Substitutions in a nanobody against a HigA antidote protein

The target was a bacterial addiction module antidote protein of the HigA family.

Target sequence: MTQKNKLPPVHPGEILKHDILPEAGLSVTAAAKALGISRQMLHDILAGRKPLSAVMCLKLSRLFGSTPEFWMRLQAAHDLKMAEQDKKIMALVAKITPVNVGKDVHA

Starting nanobody, numbered sequentially along the chain: EVQLVESGGGLVQPGRSLTLSCAASGFTVERYLMGWYRQAPGKQRELVAAIVSDVKFEIDSVRGRFTISRDNAKNSIYLQMNSLRPEDTALYYCARGVLGRGGSGSRSYWGQGTQVTVSS

Here is the predicted structure of the unmutated complex.
């Protein structure tokens, strides 16, 4: 069980690199030009080194379809899973005491 | 070798439900953008729903009625189709790398299709 959960979370750049760009027949150079960004910026996104901004999500949805929200949710899911896999972060979270919402005072 | 095999299509009455299945081999569905397309007679193929990781997308015309899902252990994706309407009649395809633009049917990552017919 634990070993299956150690795969890195899917970065939106991985989807662009392996699925979207090849199926569209676009080189990195052509895609960067269409998106109005540098080739280096696109390389960083494809490598998972940089996140998608809201502006980039708008551009991606315009160029490739779907919605900006789809791309934003994919980035958010990646970031949350990365944090959940980080032992230091989870140790800090564990120190936070939940508010007693929903406890009955008379119980 | 990448293969996608759809099943579960059929003839149903309006208002009924169907579940489509797509078994994948040659790659792990969890790591790729997977989706369902449909093509009605005389129309272009259109995206219906897509999934990657824990993120799902359904087009507006099917939102609330169709749900895409994935079973990583079976390396499969599904399309639960509820409240079916005659306009949902189409050949339904499983595909890898589907988003509304790009991903033409001439690429090798499509299934054979499964027919869904909604009629009285």
């Amino acid at each position: 069980m634990t070993q299956k959960n150690k795969l890195p979370p899917v970065h939106p750049g991985e989807i662009l690199k392996h699925d979207i760009l090849p199926e569209a027949g676009l080189s990195v150079t052509a895609a960067a030009k269409a998106l109005g960004i540098s080739r280096q910026m696109l390389h960083d996104i494809l490598a998972g080194r940089k996140p998608l901004s809201a502006v980039m999500c708008l551009k991606l949805s315009r160029l490739f379809g779907s919605t900006p929200e789809f791309w934003m949710r994919l980035q958010a899911a990646h970031d949350l899973k990365m944090a959940e896999q980080d032992k230091k972060i989870m140790a800090l979270v564990a120190k936070i005491t939940p508010v007693n919402v929903g406890k009955d005072v008379h119980a | 070798e990448v293969q996608l095999v759809e099943s579960g299509g059929g003839l149903v009455q309006p208002g009924r439900s169907l579940t489509l299945s797509c078994a994948a081999s040659g790659f792990t569905v969890e790591r790729y953008l997977m989706g369902w397309y449909r093509q009605a007679p005389g129309k272009q193929r259109e995206l219906v729903a897509a999934i990657v990781s824990d993120v799902k997308f359904e087009i507006d015309s099917v939102r609330g009625r169709f749900t895409i899902s994935r079973d990583n252990a079976k390396n499969s994706i599904y399309l639960q189709m509820n409240s079916l309407r005659p306009e949902d009649t189409a050949l339904y395809y499983c595909a890898r790398g589907v988003l509304g633009r790009g991903g033409s049917g001439s690429r090798s990552y499509w299934g054979q299709g499964t027919q869904v017919t909604v009629s009285s």

All the structures and binding effects described here came from computation, and none was measured.

We began with R96I, in the nanobody's CDR3, and predicted binding was reduced. Neither arginine nor isoleucine kept a contact with the target, but the binder shifted. Its L33 lost a backbone hydrogen bond to target D19, its V52 left target I15, and its D54 lost a salt bridge to target K81. R96 may therefore have supported the pose indirectly. The starting design remained the parent, the design against which the next variant was compared.

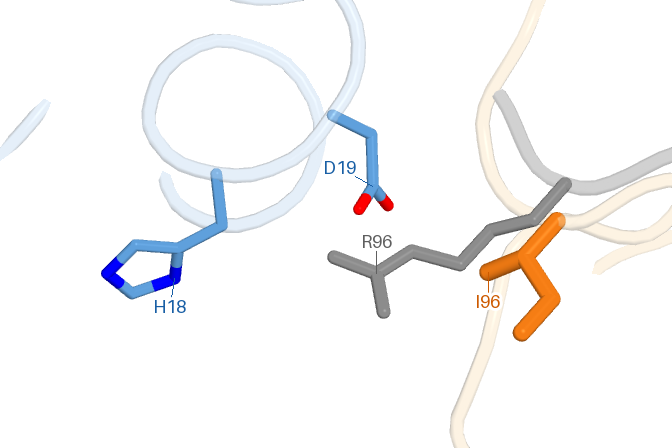
R96I near target H18 and D19, with the old side chain in gray, the new one in orange and target residues in blue. Each close-up shows one of several predicted models, with close polar atoms joined by dashes; the text follows the consensus of the predictions, so the two can differ.

Next door came G97K, and computed binding went down sharply. The glycine had lightly brushed target D19 and E23. A lysine might seem a good partner for those acids, but the variant could not be placed reliably on the target. Perhaps the loop needed glycine's small size or flexibility.

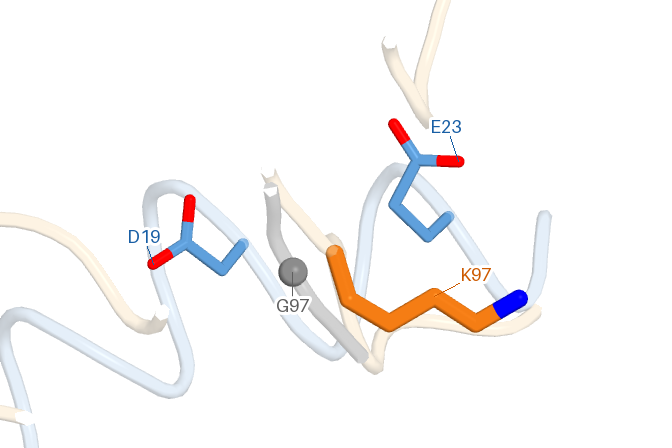
G97K, with the variant laid onto the parent's pose beside target D19 and E23.

With D54R in CDR2 and G103R in CDR3, predicted affinity fell. Binder D54 had formed a salt bridge with target K81, whereas the arginine only rested against target A77. Position 103 stayed in marginal contact with target E23. Replacing an opposite charge with a like one near K81 was a plausible cause, although the two substitutions were not separated.

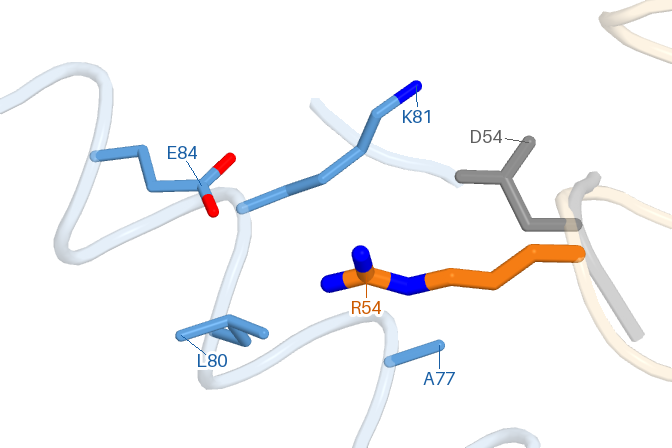
D54R with target A77, L80, K81 and E84.

In CDR1, Y32K improved predicted binding. The tyrosine had only grazed target D19, while the lysine made a salt bridge with it, apparently supplying a charge partner that the aromatic ring could not. The surrounding fit also tightened: binder L33 gained contact with target D19 and I20, and binder L99 with target F70. This variant became the parent.

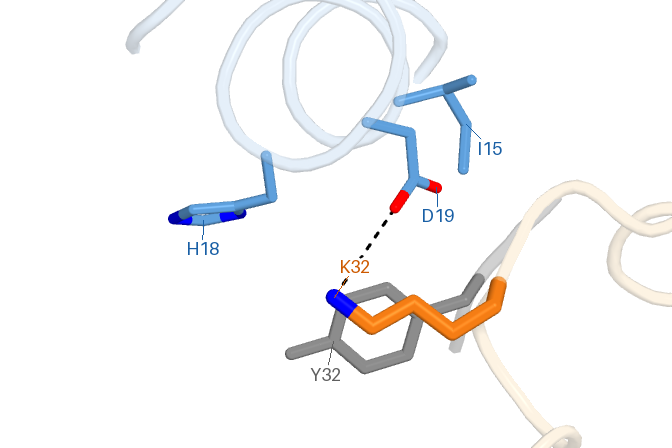
Y32K with target I15, H18 and D19.

At the same position we tried K32R, and predicted affinity rose again. Arginine kept the salt bridge to target D19, lay against that residue, and added a hydrogen bond to the backbone of target H18. Since the charge was the same, the gain probably came from the broad guanidinium group, which can donate hydrogen bonds in several directions. R32 was carried forward.

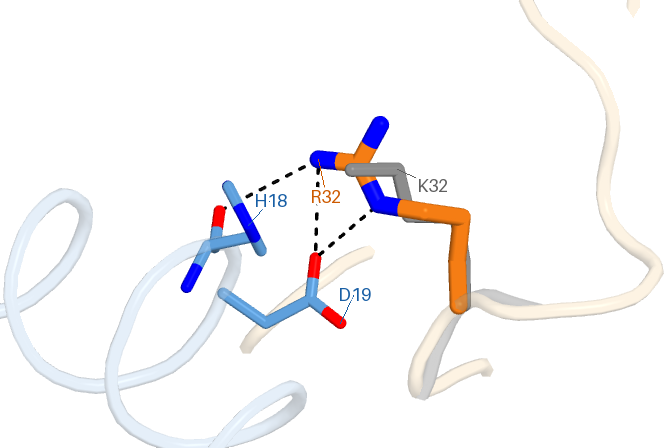
K32R with target H18 and D19.

Combining V52F in CDR2 with R107N in CDR3 greatly reduced predicted binding. Both new residues actually touched more of the target. F52 added target V10 and E14 to the valine's partners, I15 and L74, while N107 met target P22 and E23 and hydrogen bonded to the P22 backbone. However, binder R32 lost its close fit against target D19, and binder S53 its hydrogen bond to target K81. The larger ring may have displaced its neighbors, though either substitution could have contributed.

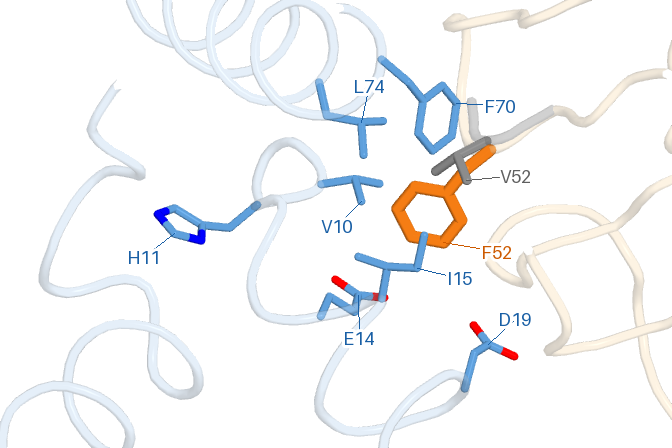
V52F among target V10, H11, E14, I15, D19, F70 and L74.

E30S, in CDR1, left predicted binding essentially unchanged. Neither glutamate nor serine engaged the target consistently, so removing the charge seemed to matter little. The parent kept E30.

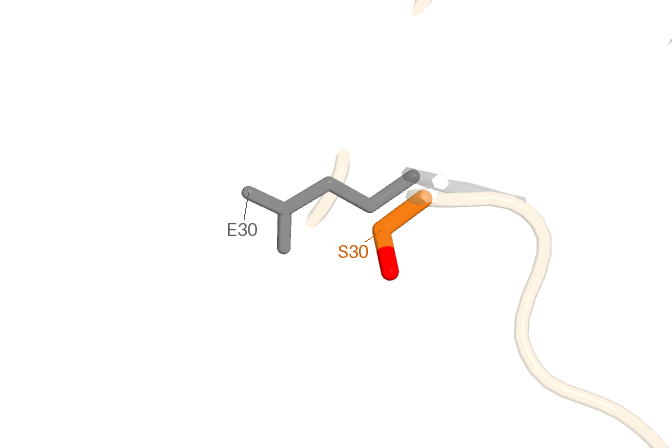
E30S, with no target residue close enough to be drawn.

V52F was then paired with R101I in CDR3, and computed binding went far down. The phenylalanine again reached target V10, and binder R32 again loosened from target D19, this time also losing its bond to the H18 backbone. Binder R101 had rested against target F64 with a hydrogen bond between their backbones, and isoleucine kept neither interaction. The repeated disturbance of R32 cast suspicion on bulk at position 52, but V52F was never tested alone.

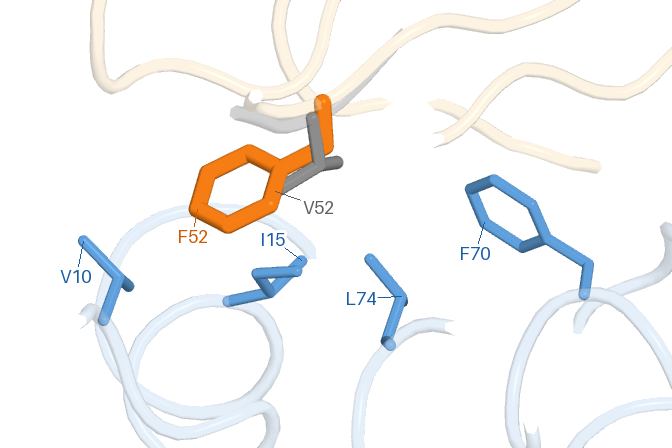
V52F with target V10, I15, F70 and L74.

After S108R in CDR3, predicted affinity stayed about level. The serine's hydrogen bond to target E23 disappeared, and the arginine found no lasting partner. That bond was presumably worth little, as is common where water competes for polar groups. The substitution was not retained.

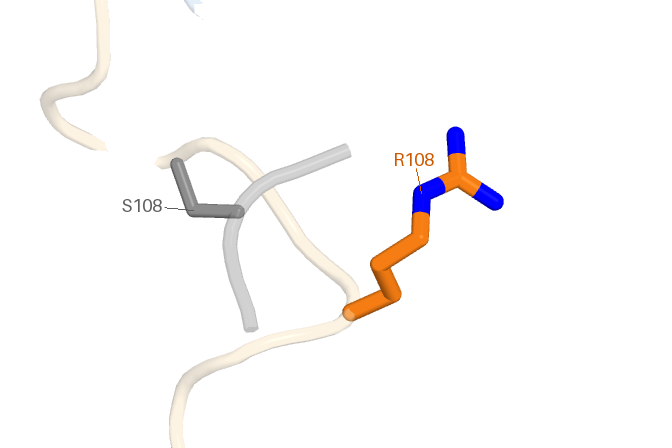
S108R, with the parent laid onto the new pose and no target residue near enough to show.

The next variant combined R32Y with G103S, and predicted affinity fell steeply. Restoring the tyrosine removed the salt bridge to target D19 and the hydrogen bond to target H18. The contacts that binder L33 and L99 had gained with Y32K also vanished. S103 skimmed target E23 as glycine had, and new contacts from binder V52 to target F70 and binder G105 to target E23 did not compensate. The earlier single substitutions pointed to position 32 as the likely cause.

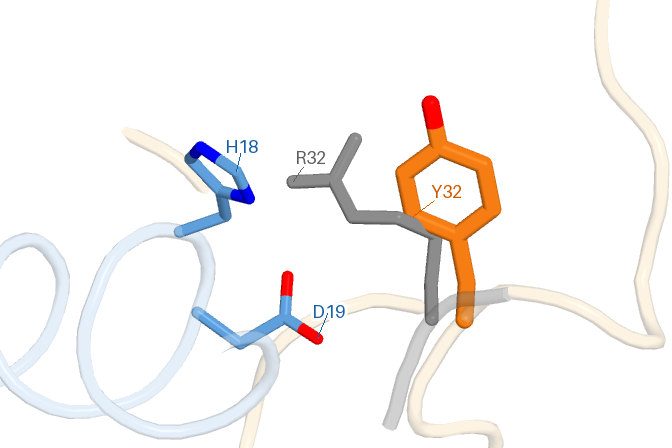
R32Y with target H18 and D19.

When G103S was paired with V98G, also in CDR3, computed binding went up. Binder V98 had made only glancing contact with target E23, but G98 formed a backbone-to-backbone hydrogen bond with target D19. S103 remained at the edge of target E23, and binder L33 lost contact with target I20. Glycine may have let the main chain approach more closely, although its effect was not isolated. Both substitutions joined R32 in the new parent.

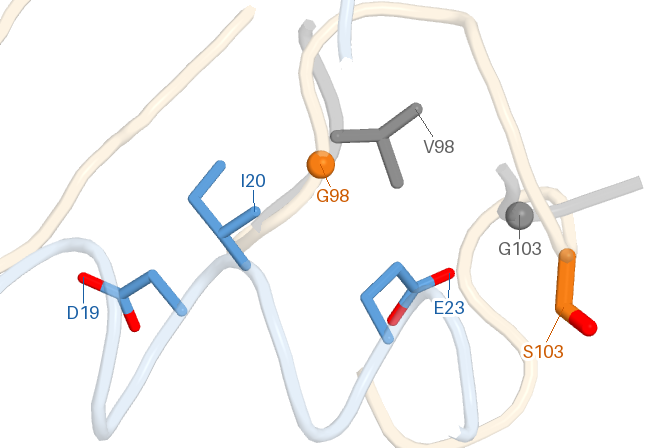
V98G and G103S with target D19, I20 and E23.

On that parent, E30Q together with L99T was expected to hurt binding. Position 30 stayed out of the interface. Binder L99, in CDR3, had nestled among target I20, G65, S66, F70 and W71. Threonine kept only S66 and added a hydrogen bond to the backbone of target F64. The likeliest reading was that this polar bond could not repay the lost hydrophobic contact.

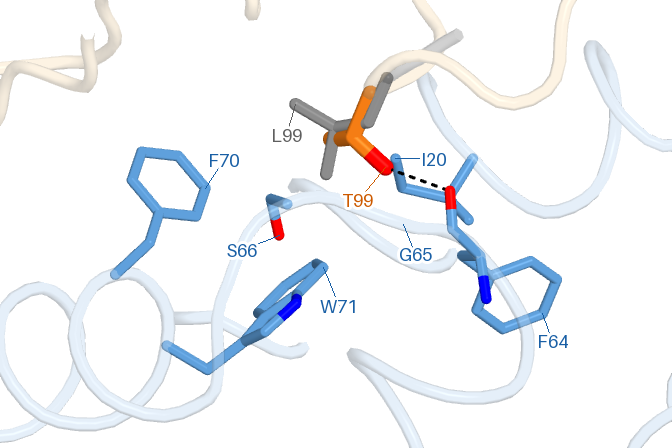
L99T with target I20, F64, G65, S66, F70 and W71.

Back in CDR1, predicted binding was reduced by R31F. Phenylalanine preserved the contacts with target L7 and V10, but could not reproduce the arginine's hydrogen bond to the target P8 backbone or its salt bridge with target E14. Binder L33 regained target I20 without making up the difference. The charged tip of R31 thus appeared to matter beyond simply covering the surface.

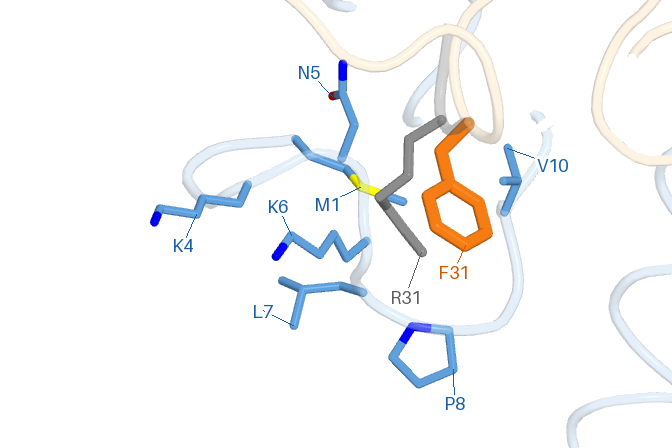
R31F with target M1, K4, N5, K6, L7, P8 and V10.

We then tried K56W in CDR2 with G98H, and computed binding went down. Position 56 kept its hydrogen bond to target R73, which used the binder's backbone and so needed no lysine. H98 lost the backbone bond to target D19. Elsewhere, binder R101 gained a bond to the backbone of target S61, and binder F57 left target T67. Neither valine nor histidine at 98 had made the D19 bond, which suggested a preference for glycine, though a cost from the tryptophan could not be excluded.

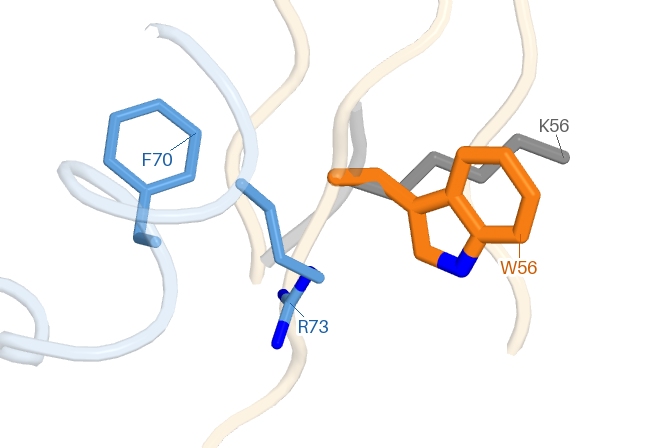
K56W with target F70 and R73.

The single CDR2 substitution V55D made predicted affinity fall a long way. Valine had sat against target F70, R73 and L74, while aspartate made only faint contact with target R73, L74 and A77 and formed no salt bridge. Binder R32 traded its bond to the target H18 backbone for other contacts with E14 and H18, and binder L99 lost target G65. Stripping water from a carboxylate beside this largely nonpolar patch was probably too costly.

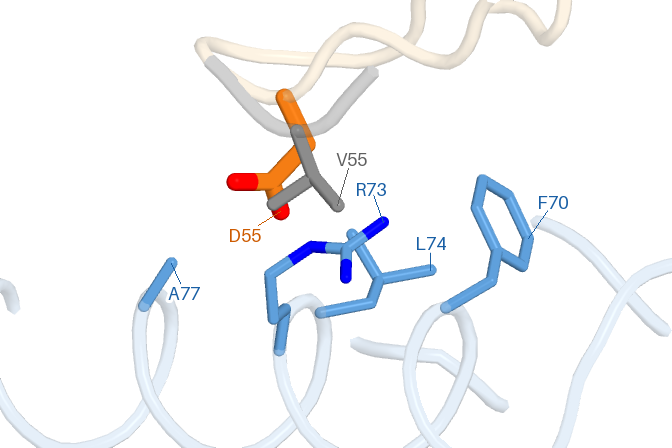
V55D with target F70, R73, L74 and A77.

For G97S with L99D, predicted binding was strongly reduced. S97 brushed target D19 and E23 much as glycine had. D99, however, abandoned the leucine's whole site and merely grazed target E23. Binder G98 also lost its bond to target D19, and binder F57 its contact with target S66. As with threonine, a polar residue at 99 seemed poorly suited to the target's hydrophobic surface, although the serine may also have strained the loop.

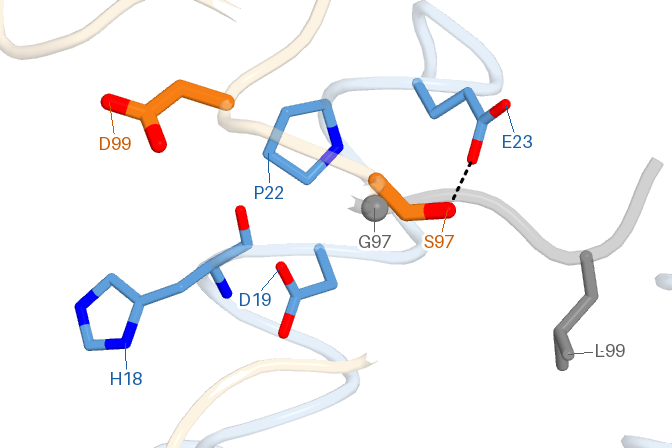
L99D and G97S, with the parent laid onto the new pose near target H18, D19, P22 and E23.

Computed binding hardly moved with T28S. Neither residue at this CDR1 position held a contact with the target, consistent with a dispensable methyl group. The parent stayed as it was.

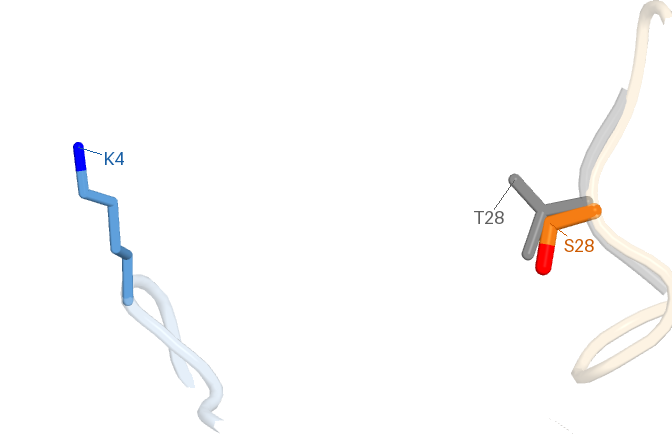
T28S with target K4.

V29F in CDR1 with R101P also left predicted affinity about the same. Position 29 had no regular target partner before or after, while proline gave up the contacts of binder R101 with target F64 and G65. Binder R32 exchanged its bond to the target H18 backbone for contact with that residue and a salt bridge to target E14, and binder S53 lost its bond to target K81. Either gains offset losses or the R101 contacts counted for little. Neither substitution was kept.

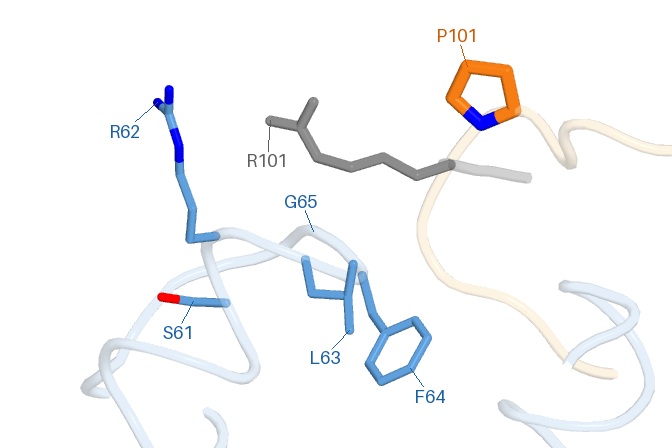
R101P with target S61, R62, L63, F64 and G65.

With G105A and S108Q in CDR3, predicted binding was again effectively unchanged. Both original residues had lain at the fringe of target E23, and both replacements lost that touch, which seemed too light to matter. These were not adopted either.

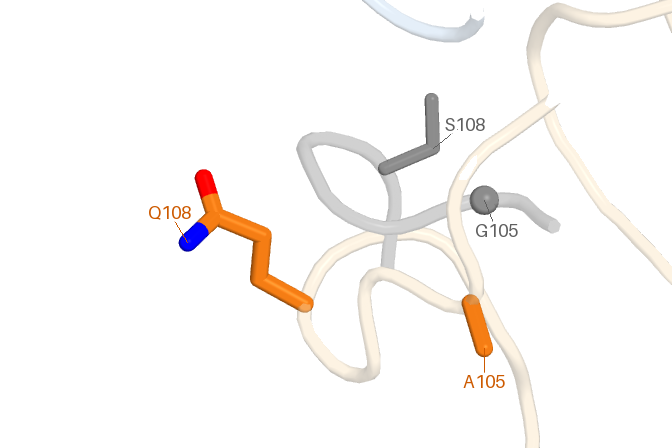
S108Q and G105A, with the parent laid onto the new pose and no target residue close enough to appear.

The best design overall therefore carried Y32R, reached by way of lysine, together with V98G and G103S. Its predicted binding was greatly improved over the start, and its interface was modelled with confidence.

Final nanobody: EVQLVESGGGLVQPGRSLTLSCAASGFTVERRLMGWYRQAPGKQRELVAAIVSDVKFEIDSVRGRFTISRDNAKNSIYLQMNSLRPEDTALYYCARGGLGRGSSGSRSYWGQGTQVTVSS

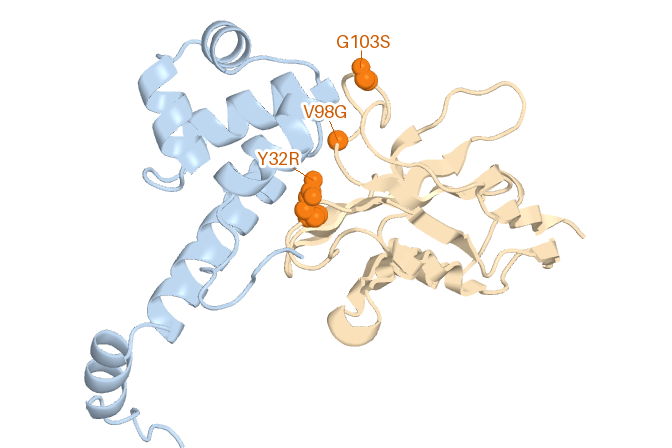
The final complex, with the target in pale blue, the binder in pale orange and side chains that differ from the start as orange spheres.

So what did this target want from a binder? The predictions favored positive residues in CDR1 facing the target's acids. Binder R31 paired with target E14 and binder R32 with target D19, and each also bonded to the target's backbone. At position 32, arginine was preferred to lysine, and lysine to tyrosine. Target D19 was further held by the backbones of binder L33 and G98, with glycine the apparent choice at 98.

The predictions also favored moderately sized hydrophobic side chains over the target's nonpolar surface: binder V52 against I15 and L74, binder V55 against F70 and L74, and binder L99 against I20, F70 and W71. Binder L33 and F57 shared this surface but were never varied. Beside it, binder S53 and the acidic D54 complemented target K81.

The changes to avoid were an acid at binder position 55, an aromatic ring in place of either CDR1 arginine, isoleucine at 96 and lysine at 97. Paired substitutions argued, less directly, against polar residues at 99, bulk at 52 and a positive charge at 54. Binder positions 28, 29, 30, 105 and 108 tolerated changes without benefit. Extra contacts alone did not ensure better predicted binding, which rose when new bonds formed around target D19 and the hydrophobic contacts stayed largely intact.